# Reading the interface of a minibinder against a DinB-like protein

The starting design is a 66-residue minibinder that rests two helices against its target, a DinB-like domain-containing protein from Bacillaceae. All the structures and binding effects described here come from computation, and none has been measured.

Target sequence: MGTLKAWMDYLNSINGKEHDSFFKPYKEGKWSKAAIISHMMFWDRFFYEERLPHMLKGETLVGITAEQVEEMNKKAEEYAHSGITLQEIIDEALKYRQMLLDKLQDEDLSRTFTIKDRKISLQEYVNGEIEHDEHHLKQLKAK

Starting design: QLNLSAKQLNALFPEYIMQFILEMAELKNKIETTTDPEKKKLYKKAYDEVARAKEEFKELVWKADQ

The binder's first helix supplies most of the interface. Near its beginning, K7 lies against target W31 and forms a salt bridge with target E77. Binder F13 and P14 sit among target W43, H132 and H135, binder M18 meets target Y125, and binder L22, A25 and E26 face the target strands that carry I115, R118 and I120. The second helix offers K54 and K58 to target E131, then runs past target H135, K138 and Q139.

Each variant makes a single swap in the template, meaning the best design so far, and is judged against it. Swaps always refer to binder residues.

## The second helix and the edge of the target's strands

The swap W62→N is computed to be neutral. Tryptophan lies against target K138 and Q139, whereas the much smaller asparagine only grazes target H135 and K138. A large aromatic side chain can look important in a model, but this one apparently contributes little. The template keeps W62.

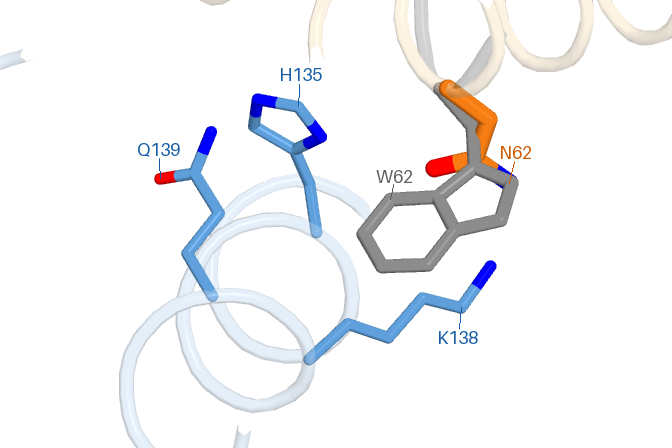
W62→N beside target H135, K138 and Q139, with the old side chain in gray, the new one in orange and target residues in blue. Each close-up shows one of several predicted models, with close polar atoms joined by dashes; the text goes by what most predictions agree on, which may be fewer bonds.

With Q19→E, the design is expected to bind about as well as before. Glutamine only brushes target K116 and R118, and glutamate forms salt bridges with both, while binder P14 loses its contact with target W43. The new charge pairs may just repay the cost of drawing charged groups away from water. The swap is not kept.

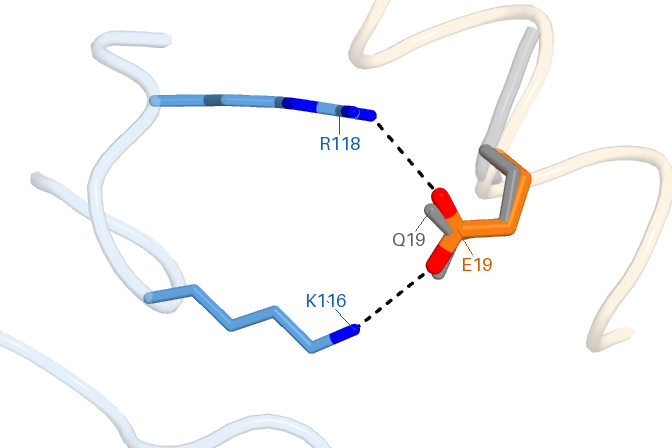
Q19→E with target K116 and R118.

The L22→Q variant is expected to be a much weaker binder. Leucine nestles against target I115, R118 and I120, and with glutamine in its place the binder cannot be positioned reliably, so there are no new contacts to read. The isoleucines and the hydrocarbon stem of the arginine offer a greasy surface, probably a poor home for a polar amide. L22 stays.

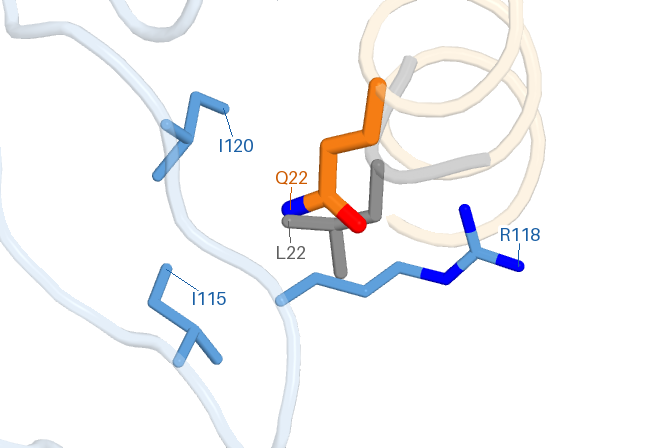
L22→Q with target I115, R118 and I120.

## Both ends of the first helix

A11→G is computed to be favorable. Alanine and glycine make the same backbone hydrogen bond to target N73, and binder E15 loses its contact with target A66, so the contacts do not explain the gain. Removing the methyl group may ease a tight fit or let the backbone adjust. G11 becomes part of the template.

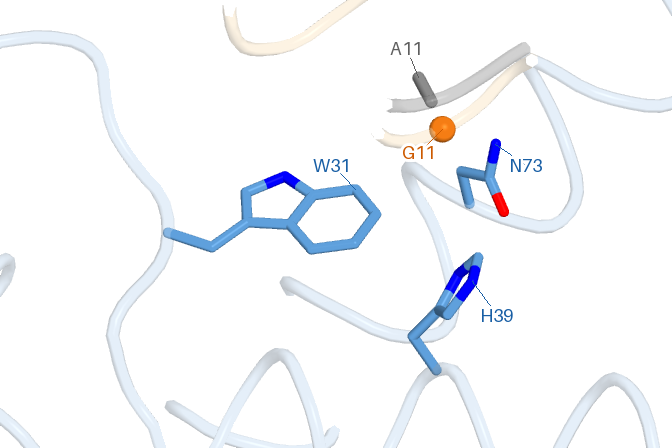
A11→G near target W31, H39 and N73.

Next door, L12→G is computed to be strongly unfavorable. Leucine covers target A66 and V69, and without it the model finds no dependable arrangement of the complex. Glycine removes that hydrophobic cover and can also loosen a helix; either effect could account for the result. The template retains L12.

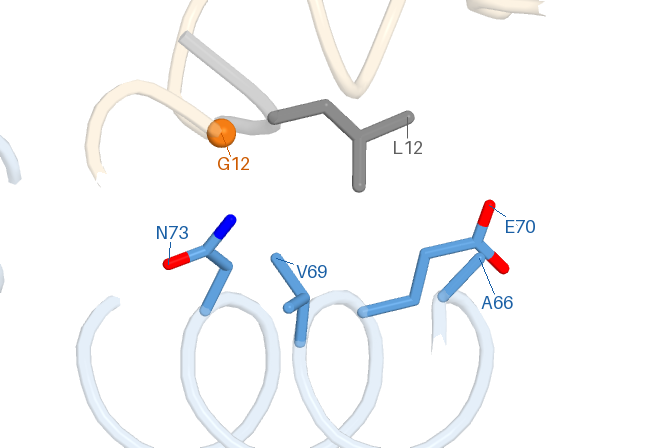
L12→G with target A66, V69, E70 and N73.

E26→M gives a variant that is expected to be a much stronger binder. Glutamate forms a salt bridge with target R118, whereas methionine lies against that residue. Binder E23 now takes over the salt bridge, and binder N29 gains a hydrogen bond to the backbone of target K119. Arginine has a nonpolar stem as well as a charged tip, and the new arrangement plausibly satisfies both. M26 joins G11 in the template.

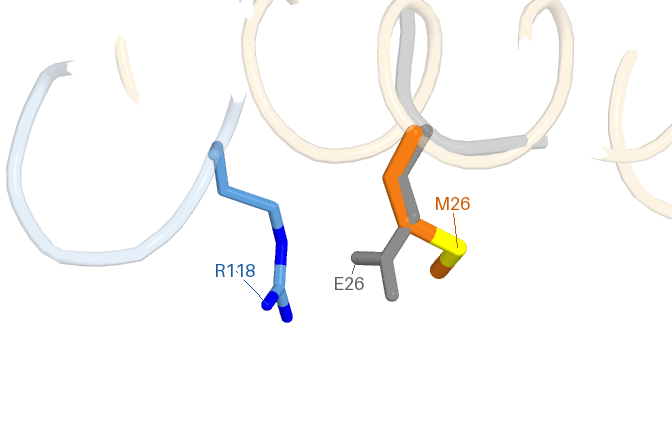
E26→M beside target R118.

The swap G11→L is computed to be highly unfavorable. Leucine keeps the backbone hydrogen bond to target N73 and adds side-chain contact with target W31 and N73, but binder K7 and N10 both come away from W31, and binder I17 leaves target E131. With glycine ahead of alanine and far ahead of leucine, the likely lesson is that bulk here displaces neighboring contacts. G11 remains.

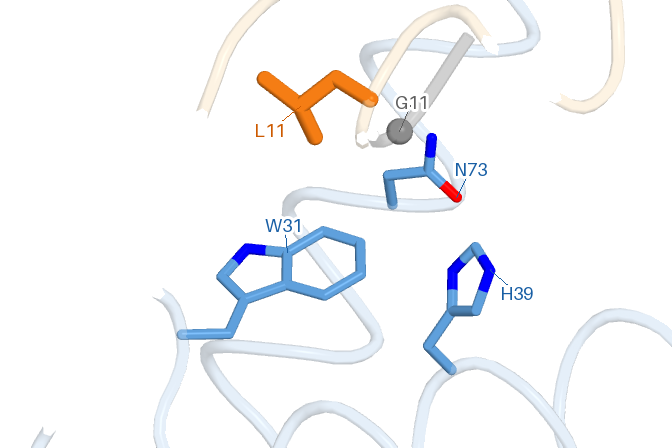
G11→L near target W31, H39 and N73.

## The middle of the first helix

E15→Q is expected to leave binding essentially unchanged. Both side chains touch target V69, and glutamine adds a hydrogen bond to the backbone of target I64. Binder Q8 and Q66 gain hydrogen bonds to target E70 and K27, respectively, while binder N10 loses contact with target W31. The negative charge seems dispensable, yet the added hydrogen bonds bring no net predicted benefit. The template is unchanged.

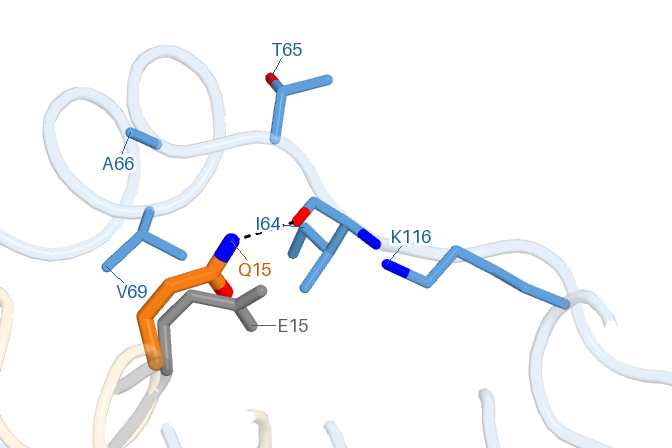
E15→Q with target I64, T65, A66, V69 and K116.

The I21→L variant is expected to be a far weaker binder. Isoleucine rests on target E124, but leucine only skims target E124, G128 and E131, and binder N29 loses its hydrogen bond to the backbone of target K119. These side chains have the same atoms and differ in where they branch. Shape therefore seems to matter here, with isoleucine's branch near the backbone fitting better against the target helix. I21 is retained.

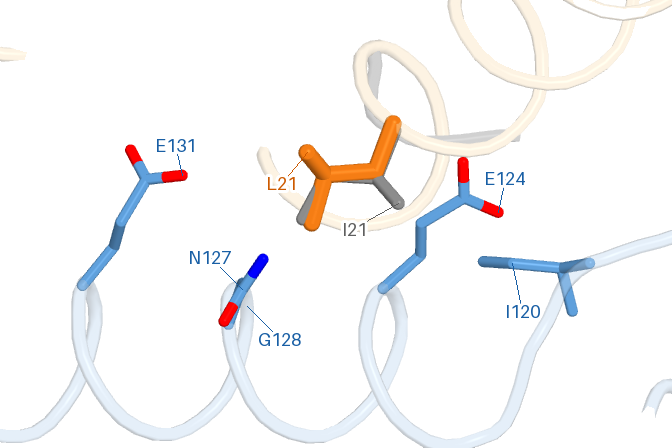
I21→L with target I120, E124, N127, G128 and E131.

L22→T is computed to be very unfavorable. Threonine still reaches target R118 and I120 but lacks leucine's contact with target I115. Binder K28 also loses its salt bridge with target E124, although binder I17 gains contact with target G128. Shorter, more polar and less suited to a helix, threonine probably covers the hydrophobic patch poorly. The swap is dropped.

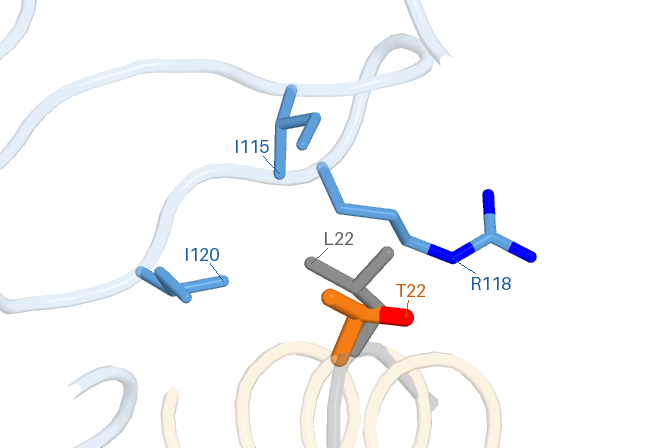
L22→T with target I115, R118 and I120.

With M18→K, the design is expected to be a much weaker binder. Lysine lies against target Y125, as methionine does, and adds a salt bridge with target E129, while binder P14 parts from target W43. One reasonable reading is that the salt bridge cannot pay for placing a charge in a sheltered spot suited to methionine. The template keeps M18.

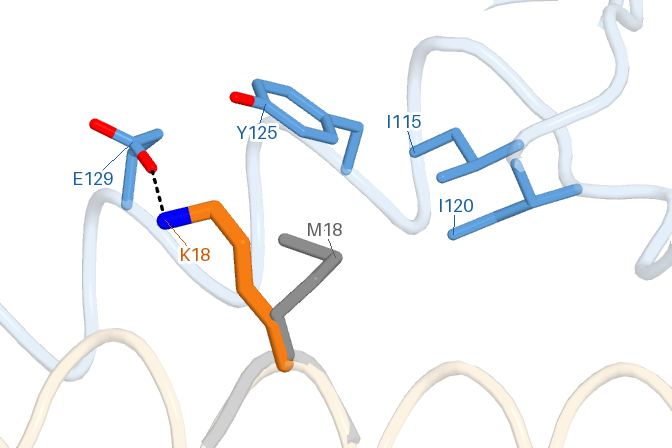
M18→K with target I115, I120, Y125 and E129.

## Along the target helix from E131 to Q139

Near the end of the binder's second helix, D65→L is computed to be strongly unfavorable. Aspartate sits against target Q139 and hydrogen bonds to it; leucine gives this up and makes a backbone hydrogen bond to target K30. Binder K7 gains contact with target G29, but binder F13, P14 and V61 lose theirs with target H132, W43 and H135, respectively. The polar link to Q139 may help seat a wider stretch of the interface. D65 stays.

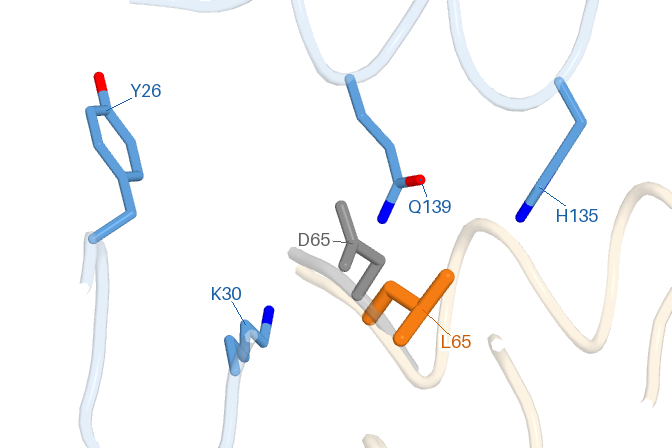
D65→L with target Y26, K30, H135 and Q139.

P14→V is computed to make little difference. Valine touches target W43 and H132 just as proline does, and binder I17 shifts from target E131 to G128. A compact nonpolar side chain appears to be enough against these aromatic rings, without proline's particular constraint on the backbone. The template continues with P14.

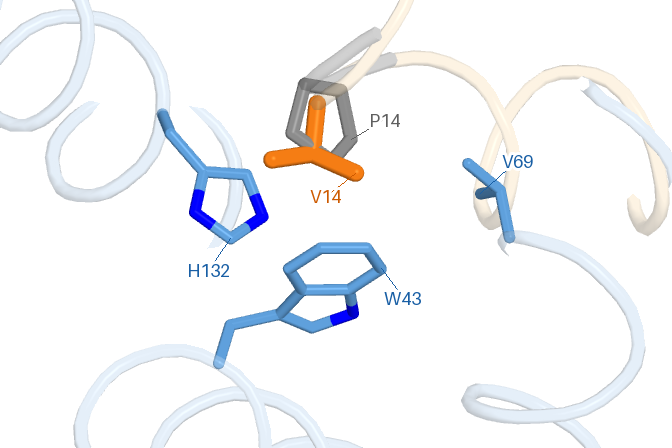
P14→V with target W43, V69 and H132.

The variant carrying I17→Q is expected to be a far weaker binder. Isoleucine leans on target E131, and glutamine replaces that contact with a hydrogen bond. Binder A6 gains contact with target K30, but binder P14, I21 and K54 lose their packing against target W43, E124 and E131, respectively. Although its partner is charged, position 17 seems more useful as a nonpolar support for the surrounding fit. I17 is kept.

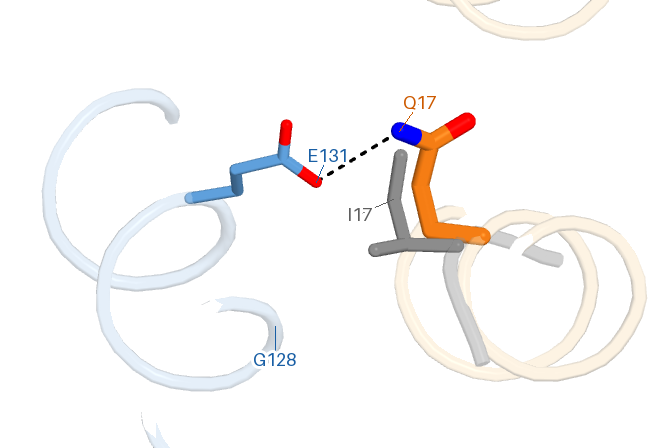
I17→Q beside target G128 and E131.

## The target's strands and flanking loops

L22→W is computed to be highly unfavorable. Tryptophan keeps leucine's contacts with target I115, R118 and I120 and extends to target K116. Binder K7 gains target G29 and K30, and binder M18 gains target G128, but binder P14, E15 and A25 separate from target W43, V69 and I120, respectively. The large ring probably forces the helix to sit differently. Together with glutamine and threonine, it suggests that this site needs both leucine's size and its nonpolar character. L22 remains.

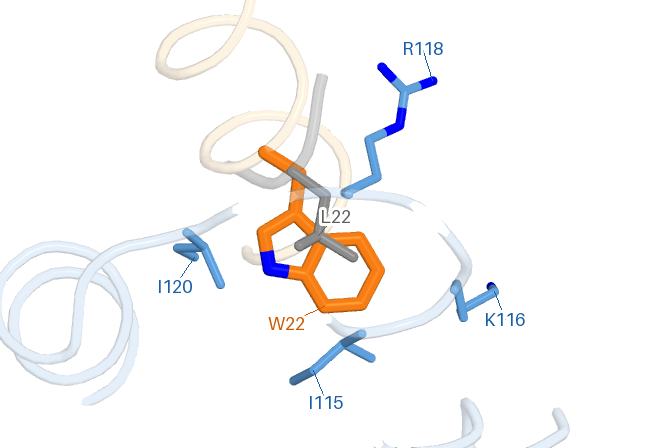
L22→W with target I115, K116, R118 and I120.

The D65→T variant is expected to bind about as strongly as the template. Threonine preserves aspartate's hydrogen bond to target Q139, though not its packing there. Binder T65 and Q66 both gain backbone hydrogen bonds to target K30, and binder K7 meets target G29. Set beside the leucine variant, this suggests that hydrogen bonding to Q139 matters more than negative charge. The swap is not carried forward.

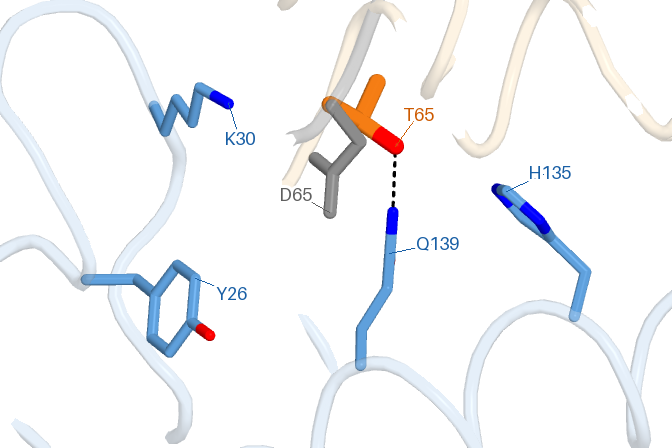
D65→T with target Y26, K30, H135 and Q139.

With E15→Y, the design is expected to be a stronger binder. Where glutamate rests only on target V69, tyrosine spreads across target T65, A66 and V69. Binder Q8 gains a hydrogen bond to target E70, binder F13 gains contact with target E131, and binder N10 leaves target W31. The Q8 and N10 changes also accompany the neutral glutamine swap, so the ring's broader coverage is the likelier source of the gain. Y15 enters the template.

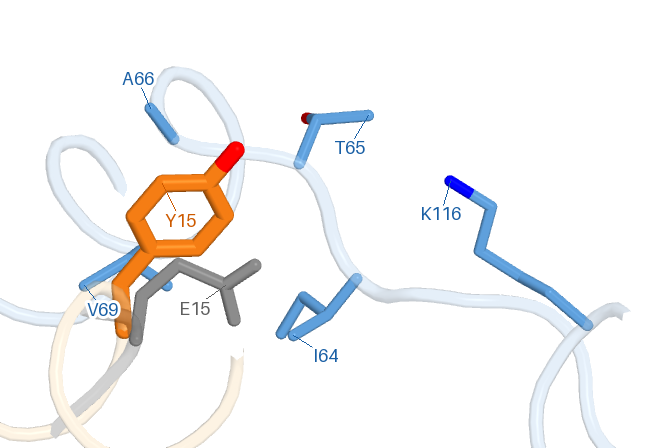
E15→Y with target I64, T65, A66, V69 and K116.

## The whole interface

The best design combines A11→G, E26→M and E15→Y. It is expected to be a much stronger binder than the starting design, and its interface is modelled with confidence.

Final design: QLNLSAKQLNGLFPYYIMQFILEMAMLKNKIETTTDPEKKKLYKKAYDEVARAKEEFKELVWKADQ

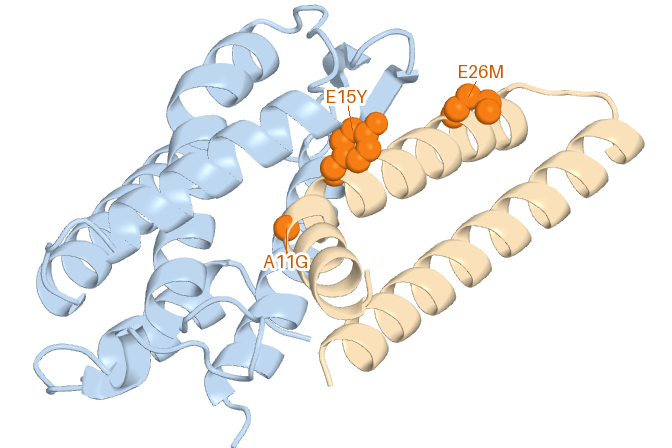
The final complex, with the target in pale blue, the binder in pale orange and the side chains that differ from the start as orange spheres.

The predictions favor a binder whose first helix presents a closely fitted, largely nonpolar face. That means leucine at binder position 12 against target A66 and V69, isoleucines at 17 and 21 along the target helix bearing E124 and E131, methionine at 18 against target Y125, and leucine at 22 between target I115, R118 and I120. They also favor glycine at binder position 11 next to target N73, tyrosine at 15 over target T65, A66 and V69, and methionine at 26 against target R118, with binder E23 supplying the opposite charge. On the second helix, position 65 appears to need a side chain that can hydrogen bond to target Q139, such as aspartate or threonine.

Binder positions 14, 19 and 62 tolerate the swaps tried, and extra salt bridges or hydrogen bonds alone are no assurance of a predicted gain. The predictions argue against bulk at 11, glycine at 12, polar or charged replacements at 17, 18 and 22, a shifted branch at 21, an oversized ring at 22, and a purely nonpolar side chain at 65.